# Substitutions in a nanobody against a ThiS family protein

The target was a ThiS family protein from Flavobacteriales.

Target sequence: MEISYFGEIAEKTNKTSENLQEISDVNSLITFLKITYHLNESDFQIAVNHSIIEISEEKNLEEIDEIAVLSAFAGG

Starting nanobody, numbered sequentially along the chain: QVQLQESGGGLVQPGGSLRLSCAASGSISSIDAMGWYRQAPGKQREPVAISLTESFMVYAEPVKGRFTISRDNAQNKVYLQMNSLKPEDTAVYYCWLRLPPTFPESWGQGTQVTVSS

Backbone model:
Amino acid sequence: MEISYFGEIAEKTNKTSENLQEISDVNSLITFLKITYHLNESDFQIAVNHSIIEISEEKNLEEIDEIAVLSAFAGG
Amino acid sequence: QVQLQESGGGLVQPGGSLRLSCAASGSISSIDAMGWYRQAPGKQREPVAISLTESFMVYAEPVKGRFTISRDNAQNKVYLQMNSLKPEDTAVYYCWLRLPPTFPESWGQGTQVTVSS
């Protein structure tokens, strides 16, 4: 599946996108981002098919899903 | 310095529509992200719709399919078309933007949207 990176996340990963083959759910994607790019869960949010999802929710990912990783929004 | 001014809020019946507008002014060379948040009484401010680029938009789950964000970069404006409004959409809606490269955020004053019969 293809993952798109936006804003500060694109700068931190030095990528606008990448293809990941062994990621099947949101928790696995979060683990990959934390390990590979040294991101904290508080630094990013994930959108699936243009819908912002909560990091705490377990959600399966399919190959046709559009995945975006974006900077976490300031609380406020 | 950046100033944001919202307009288009009001009282509407369930099933109705509103269009919010936001104009950004001040020292703007480029925009990282621009969009809308809302805050209902007793709740935390939450994202509603964010334009991450001129052509890539993301939405909170409860509004997807009903709300559409659009952006006019030539005029530094962002819009929120809200259709099929429900009582749970009642909130103060805030325009928001973030600037590169240090990602400071700017907020509007807010516009009230009330969905009630």
């Amino acid at each position: 599946m293809e993952i798109s990176y936006f804003g500060e996340i694109a700068e931190k990963t030095n990528k606008t996108s990448e293809n990941l083959q062994e990621i099947s759910d949101v928790n696995s994607l979060i683990t990959f981002l934390k390990i590979t790019y040294h991101l904290n869960e508080s630094d990013f949010q994930i959108a699936v098919n243009h819908s912002i999802i909560e990091i705490s929710e377990e959600k399966n990912l399919e190959e046709i899903d559009e995945i975006a990783v974006l900077s976490a929004f300031a609380g406020g | 310095q950046v100033q944001l001014q919202e307009s288009g809020g009001g009282l509407v019946q369930p099933g109705g529509s509103l269009r919010l507008s936001c104009a950004a002014s001040g020292s703007i060379s480029s925009i990282d992200a621009m969009g809308w948040y809302r805050q209902a009484p007793g709740k935390q401010r939450e994202p509603v719709a964010i334009s991450l680029t001129e052509s890539f938009m993301v939405y909170a789950e409860p509004v997807k399919g009903r709300f559409t964000i659009s952006r006019d970069n030539a005029q530094n404006k962002v819009y929120l078309q809200m259709n099929s409004l429900k009582p749970e959409d009642t909130a103060v809606y805030y325009c928001w933007l973030r600037l590169p490269p240090t990602f400071p955020e700017s907020w509007g004053q807010g516009t009230q949207v009330t969905v009630s019969s």

All structures and effects on binding were computed, and none was tested by experiment.

## Design 1: Trp96 to Tyr, Glu105 to Pro

Changing Trp96 to Tyr and Glu105 to Pro in the nanobody's CDR3 was predicted to boost binding. Tyr96 gave up the tryptophan's packing against target Phe73, but Pro105 settled against that residue, whereas the glutamate had only grazed it and neighboring Ala74. A nonpolar ring plausibly suited phenylalanine better than a carboxylate did. Binder Arg98 also replaced Phe103 against target Gly7 and formed a salt bridge with target Glu11. Both substitutions were carried forward, making this design the parent.

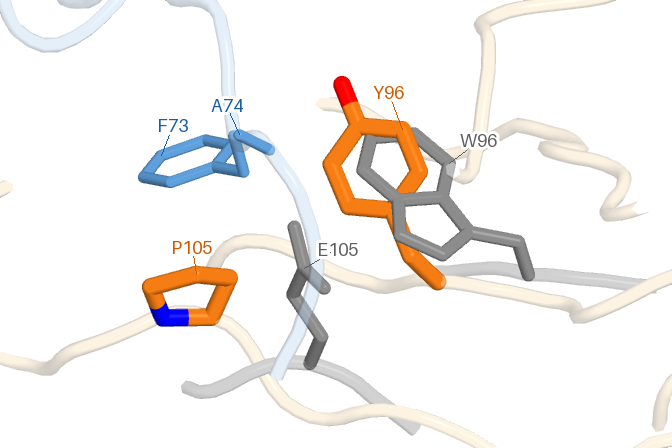
Glu105 to Pro and Trp96 to Tyr beside target Phe73 and Ala74, with old side chains gray, new ones orange and target residues blue. These views use one predicted model apiece and draw its polar contacts as dashes; the text counts only contacts that most of the models share.

## Design 2: Phe56 to Leu, Arg98 to Phe, Pro105 to Met

The combination of Phe56 to Leu, Arg98 to Phe and Pro105 to Met ranked lower than the parent. In CDR2, Phe56 had rested against target Phe6, His50, Glu66 and Ala68, while Arg98 and Pro105 had engaged target Glu11 and Phe73, respectively. The variant could not be placed reliably, so the cost of each change remained unknown.

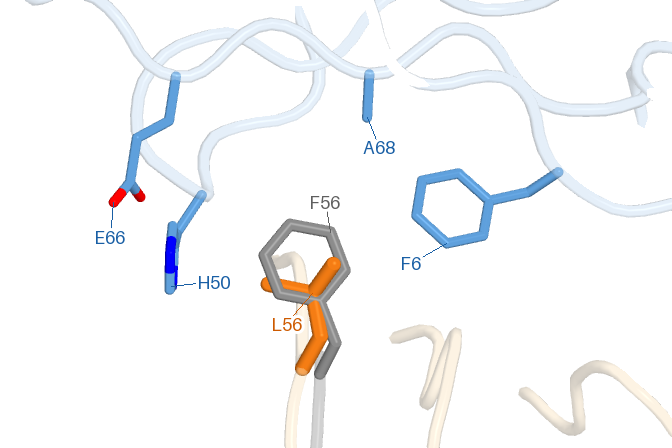
Phe56 to Leu among target Phe6, His50, Glu66 and Ala68.

## Design 3: Ile50 to Val, Arg98 to Ile

With Ile50 to Val and Arg98 to Ile, the nanobody was predicted to bind worse. Val50 in CDR2 met target Leu70 more fully than isoleucine had, and Ile98 lay against target Phe73. These nonpolar contacts apparently did not repay the loss of arginine's packing against target Gly7 and Glu8 and its salt bridge to Glu11.

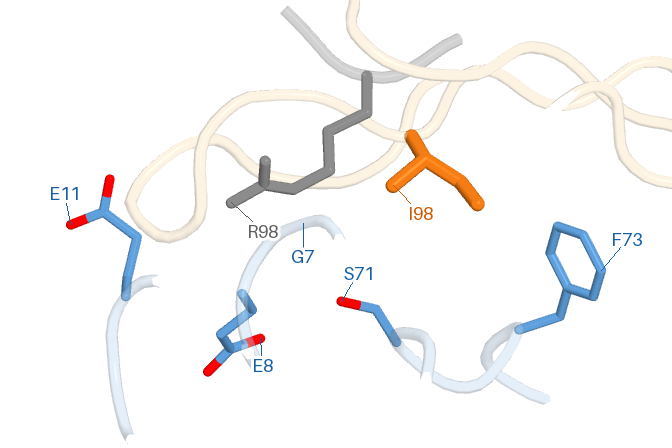
Arg98 to Ile with target Gly7, Glu8, Glu11, Ser71 and Phe73.

## Design 4: Asp32 to Asn, Leu52 to Asp, Arg98 to Leu

Substituting Asp32 to Asn, Leu52 to Asp and Arg98 to Leu gave a predicted loss, with no dependable model of the complex. Asp32 in CDR1 had only brushed target Gly7, but Leu52 in CDR2 had covered target Phe6 and Leu70. Burying a carboxylate there was probably costly, and Leu98 could not maintain a salt bridge.

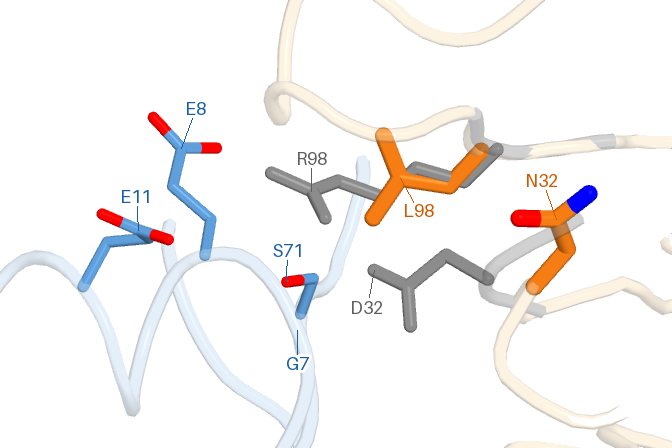
Arg98 to Leu and Asp32 to Asn with target Gly7, Glu8, Glu11 and Ser71.

## Design 5: Tyr59 to Lys, Pro101 to Val

Together, Tyr59 to Lys in CDR2 and Pro101 to Val in CDR3 were predicted to diminish binding. Lys59 preserved the main-chain hydrogen bonds to target His50 and Ile52, and Val101 lost only a marginal contact with target Glu11. The contacts did not explain the result.

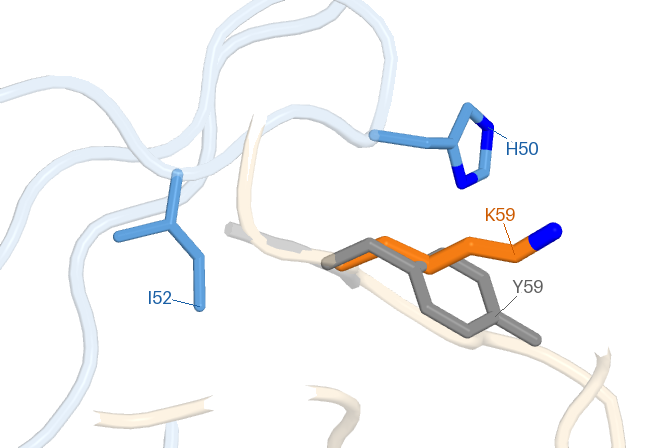
Tyr59 to Lys beside target His50 and Ile52.

## Design 6: Leu52 to Arg, Tyr59 to Phe, Pro101 to Thr

The design carrying Leu52 to Arg, Tyr59 to Phe and Pro101 to Thr ranked lower and docked differently. Arg52 left target Phe6 and Leu70 to hydrogen-bond with the backbone of target Glu63, Ile64 and Asp65. Phe59 lost the pairing with target His50 and Ile52, and position 101 skimmed target Phe6 instead of Glu11. A charge facing the hydrophobic patch may have driven the rearrangement.

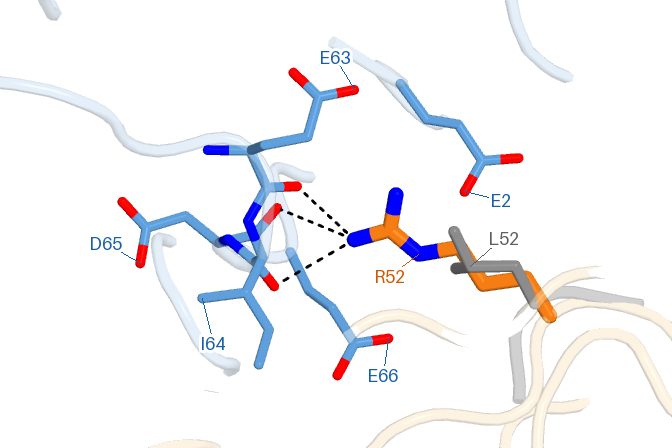
Leu52 to Arg near target Glu63, Ile64 and Asp65, with the old binder superimposed on the new pose.

## Design 7: Phe56 to Tyr

The single substitution Phe56 to Tyr produced a predicted gain and was retained in the new parent. The ring stayed against target Phe6 and His50 but no longer packed against Glu66 or Ala68. The hydroxyl may have suited this partly polar edge, although no new hydrogen bond appeared in this model.

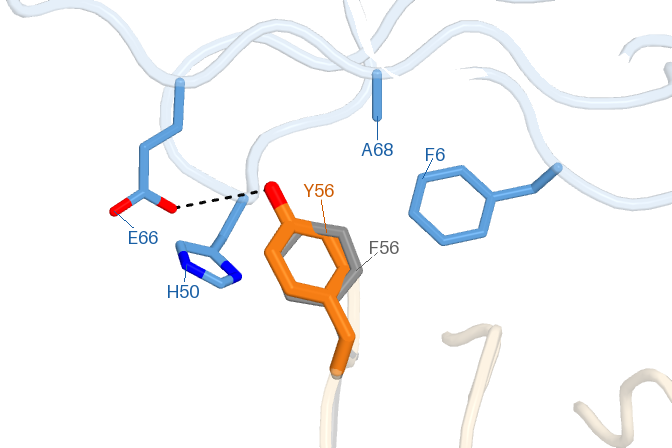
Phe56 to Tyr among target Phe6, His50, Glu66 and Ala68.

## Design 8: Ile50 to Tyr, Thr53 to Lys

After Ile50 to Tyr and Thr53 to Lys in CDR2, the nanobody was predicted to bind far worse. Tyr50 pressed against target Ile52 and Leu70, which isoleucine had scarcely reached, and hydrogen-bonded to target Gln45. Lys53 kept threonine's contact with target Phe6. However, binder Tyr37 lost its own bond to Gln45, and binder Trp107 lost contact with target Phe73. The bulky ring may have gained its contacts at the framework's expense.

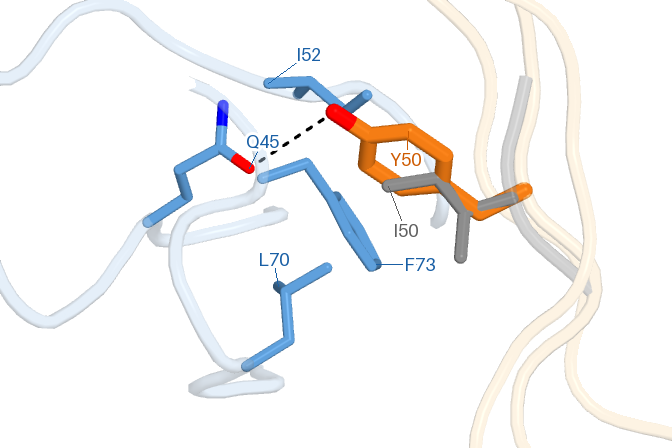
Ile50 to Tyr with target Gln45, Ile52, Leu70 and Phe73.

## Design 9: Phe103 to Trp, Pro104 to Thr

Pairing Phe103 to Trp with Pro104 to Thr in CDR3 gave a design that ranked higher and became the parent. Phe103 had touched target Glu8 and Phe73, whereas Trp103 spread across Gly7, Glu8 and Glu11 and donated a hydrogen bond to Glu11, which a phenyl ring cannot do. Binder Arg98 also reached target Ser71 and bonded to the Ala72 backbone. Neither residue at 104 made a lasting contact, so any contribution was presumably through loop shape.

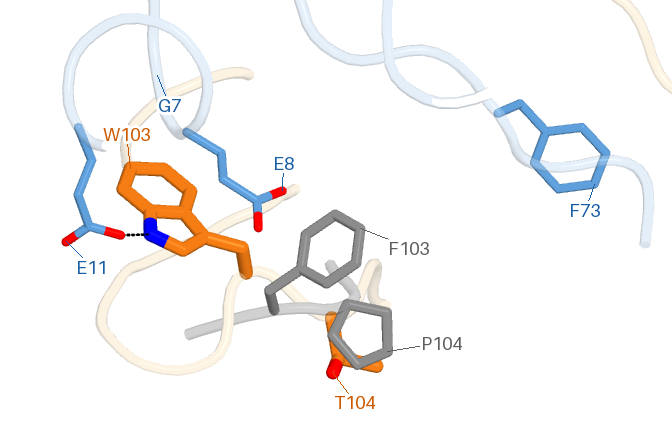
Phe103 to Trp and Pro104 to Thr with target Gly7, Glu8, Glu11 and Phe73.

## Design 10: Tyr56 to Phe, Trp103 to Tyr

Changing Tyr56 to Phe and Trp103 to Tyr caused a large predicted loss. In the parent, Tyr56 now hydrogen-bonded to target Glu66; Phe56 lost that bond while keeping the ring contacts and adding target Ala68. Tyr103 reproduced the tryptophan's contacts, but binder Arg98 lost a salt bridge it had formed with target Glu8. Taken with design 7, this implicated the missing hydroxyl without excluding a cost at 103.

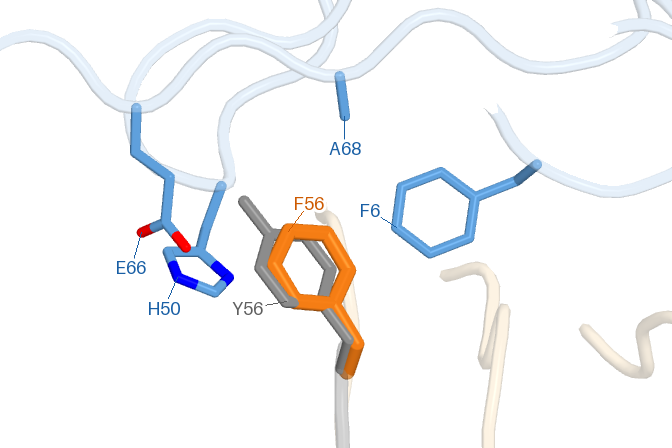
Tyr56 to Phe among target Phe6, His50, Glu66 and Ala68.

## Design 11: Leu52 to Ser, Tyr56 to Arg

Leu52 to Ser with Tyr56 to Arg was predicted to diminish binding sharply, and no trustworthy placement emerged. Both parent residues had leaned on target Phe6, with leucine also covering Leu70 and tyrosine His50. A small polar residue and a flexible cation were probably poor replacements on this largely nonpolar surface.

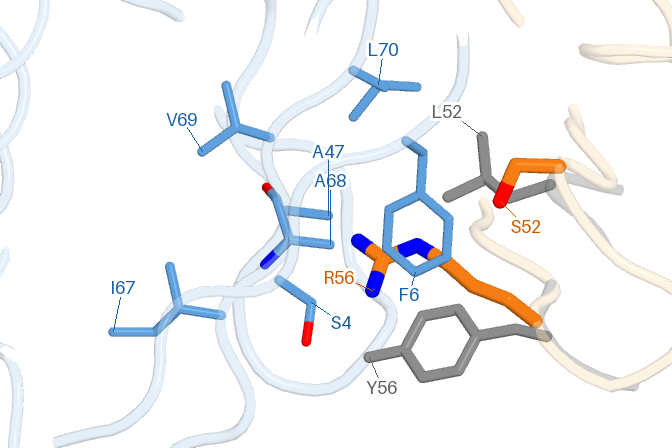
Tyr56 to Arg and Leu52 to Ser, superimposed on the parent's pose, near target Phe6, Ala47, Ala68 and Leu70.

## Design 12: Leu52 to Trp, Tyr59 to Met

The variant with Leu52 to Trp and Tyr59 to Met ranked far lower. Trp52 still covered target Phe6 and Leu70, and Met59 kept the backbone pairing. Nearby, binder Val58 gained contact with target Leu70, but binder Thr53 and Lys64 lost their packing against target Phe6 and His50, respectively. The indole may have been too large, despite being hydrophobic.

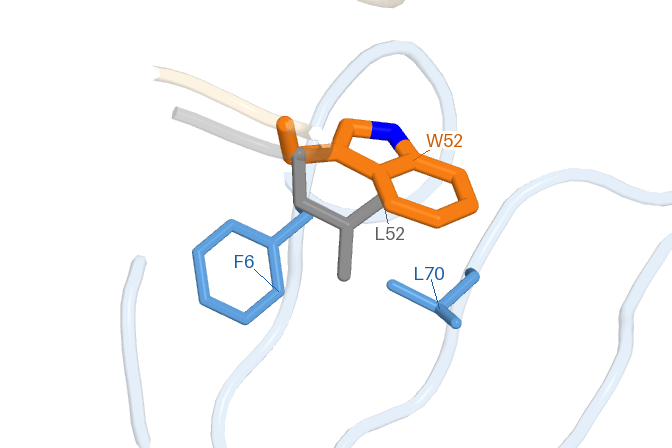
Leu52 to Trp beside target Phe6 and Leu70.

## Design 13: Tyr56 to Thr, Tyr59 to His

Introducing Tyr56 to Thr and Tyr59 to His led to a predicted loss. His59 maintained the main-chain bonds, but Thr56 reached only target Phe6, apparently being too short for His50 and Glu66. Binder Lys64 also stopped packing against His50, and the salt bridge from Arg98 to target Glu8 disappeared.

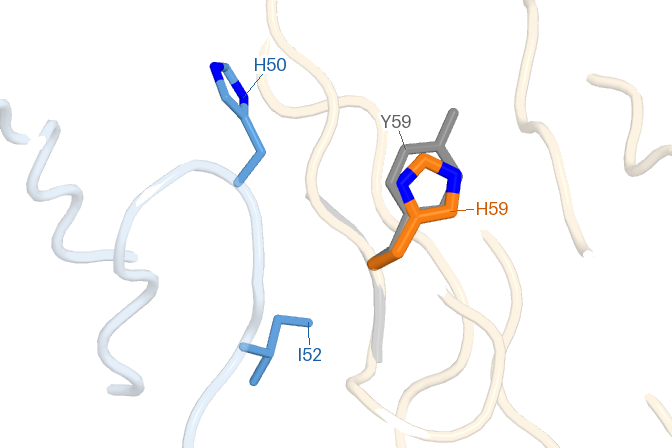
Tyr59 to His beside target His50 and Ile52.

## Design 14: Tyr56 to Glu

On its own, Tyr56 to Glu was predicted to diminish binding. Glu56 touched target Phe6 but lost the His50 packing and the Glu66 hydrogen bond, and binder Arg98 again lost its bridge to target Glu8. Removing the ring and placing a negative charge near Glu66 could both have contributed.

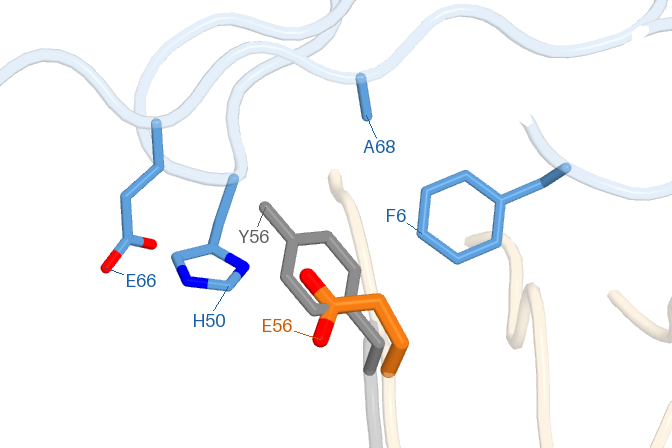
Tyr56 to Glu among target Phe6, His50, Glu66 and Ala68.

## Design 15: Leu52 to Lys, Tyr59 to Ile

Bearing Leu52 to Lys and Tyr59 to Ile, the nanobody was predicted to bind far worse and adopted another orientation. Lys52 exchanged target Phe6 and Leu70 for glancing contacts with Glu2, Glu63 and Asp65, while Ile59 lost the backbone pairing and merely brushed target Ile64. As in design 6, a cation at 52 seemed incompatible with the hydrophobic patch.

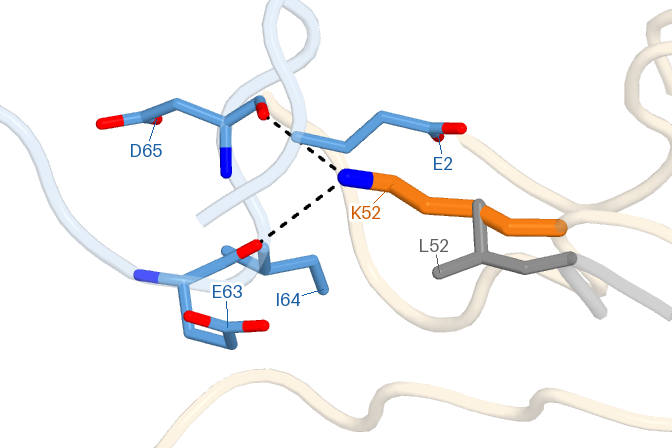
Leu52 to Lys near target Glu2, Glu63, Ile64 and Asp65, with the old binder superimposed on the new pose.

## Design 16: Ala33 to Asn, Arg98 to Glu, Trp103 to Tyr

Combining Ala33 to Asn, Arg98 to Glu and Trp103 to Tyr was predicted to boost binding, and all three passed into the parent. Asn33 in CDR1 lightly touched target Phe6, Gly7 and Leu70, where alanine had made no stable contact. Glu98 traded arginine's contacts with target Glu8, Ser71 and Ala72 for packing against Phe73. Tyr103 covered the same residues as tryptophan, without the bond to target Glu11.

In the framework, Gln44 met target Gly75, and Arg45 hydrogen-bonded to the backbone of target Phe73 and Gly75. This fuller engagement of the target's C-terminal tail may have outweighed the losses, though no single substitution could be credited.

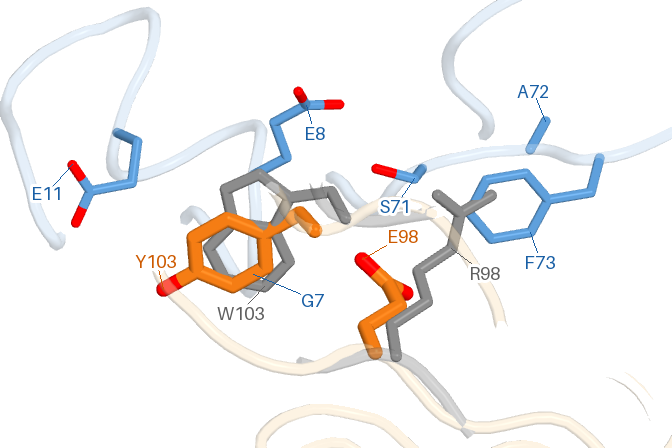
Trp103 to Tyr and Arg98 to Glu with target Gly7, Glu8, Glu11, Ser71, Ala72 and Phe73.

## Design 17: Glu98 to Ile, Pro105 to Val

The design with Glu98 to Ile and Pro105 to Val ranked lower. Ile98 remained against target Phe73, but Val105 hardly reached it, and binder Tyr37 and Arg45 lost their bonds to its backbone. Binder Tyr56 exchanged its bond to target Glu66 for contact with Ala68, while Tyr103 gained a bond to target Glu11. A looser hold on the tail was a plausible cause.

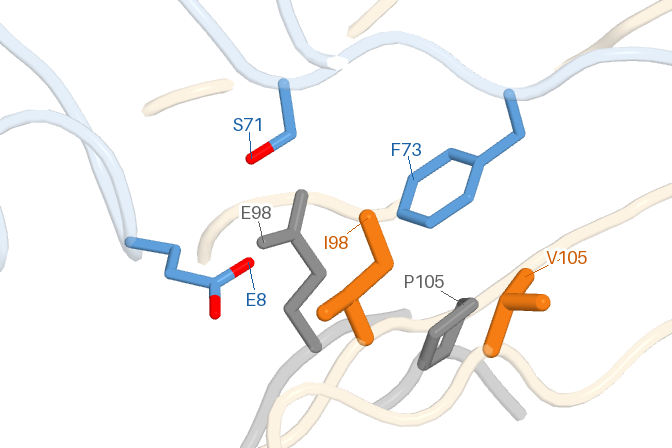
Glu98 to Ile and Pro105 to Val with target Glu8, Ser71 and Phe73.

## The resulting nanobody

Design 16 was the best overall and was predicted to bind far better than the starting nanobody. It carried Ala33 to Asn, Phe56 to Tyr, Trp96 to Tyr, Arg98 to Glu, Phe103 to Tyr, Pro104 to Thr and Glu105 to Pro, and its interface was modeled with confidence.

Final sequence: QVQLQESGGGLVQPGGSLRLSCAASGSISSIDNMGWYRQAPGKQREPVAISLTESYMVYAEPVKGRFTISRDNAQNKVYLQMNSLKPEDTAVYYCYLELPPTYTPSWGQGTQVTVSS

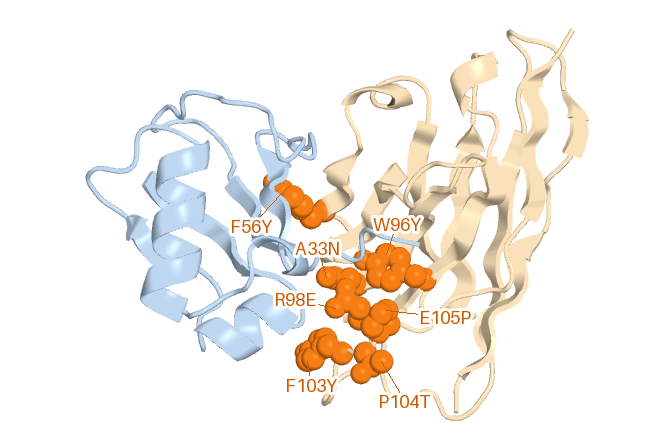
The final complex, with the target pale blue, the binder pale orange and side chains that differ from the start as orange spheres.

## What the predictions favored

Around target Phe73, the predictions favored an enclosure of binder rings (Tyr37, Tyr96, Pro105 and Trp107), with Gln44 and Arg45 holding the adjoining tail. Binder position 103 suited an aromatic residue with a polar group, tryptophan or tyrosine, over target Gly7, Glu8 and Glu11. Position 98 accommodated arginine or glutamate in different settings, whereas every design with a hydrophobic residue there ranked lower.

In CDR2, the models favored leucine at 52 against target Phe6 and Leu70, and tyrosine at 56 beside target His50 and Glu66. Binder Val58, the backbones of Met57 and Tyr59, and framework Glu61 and Lys64 secured the target loop from Asn49 to Ile52.

Only the preference at 56 rested on isolated substitutions. With that caveat, the predictions argued against charged, small polar or oversized residues at binder position 52, a bulky ring at 50, and replacement of Tyr56 or Tyr59, even when the backbone bonds survived.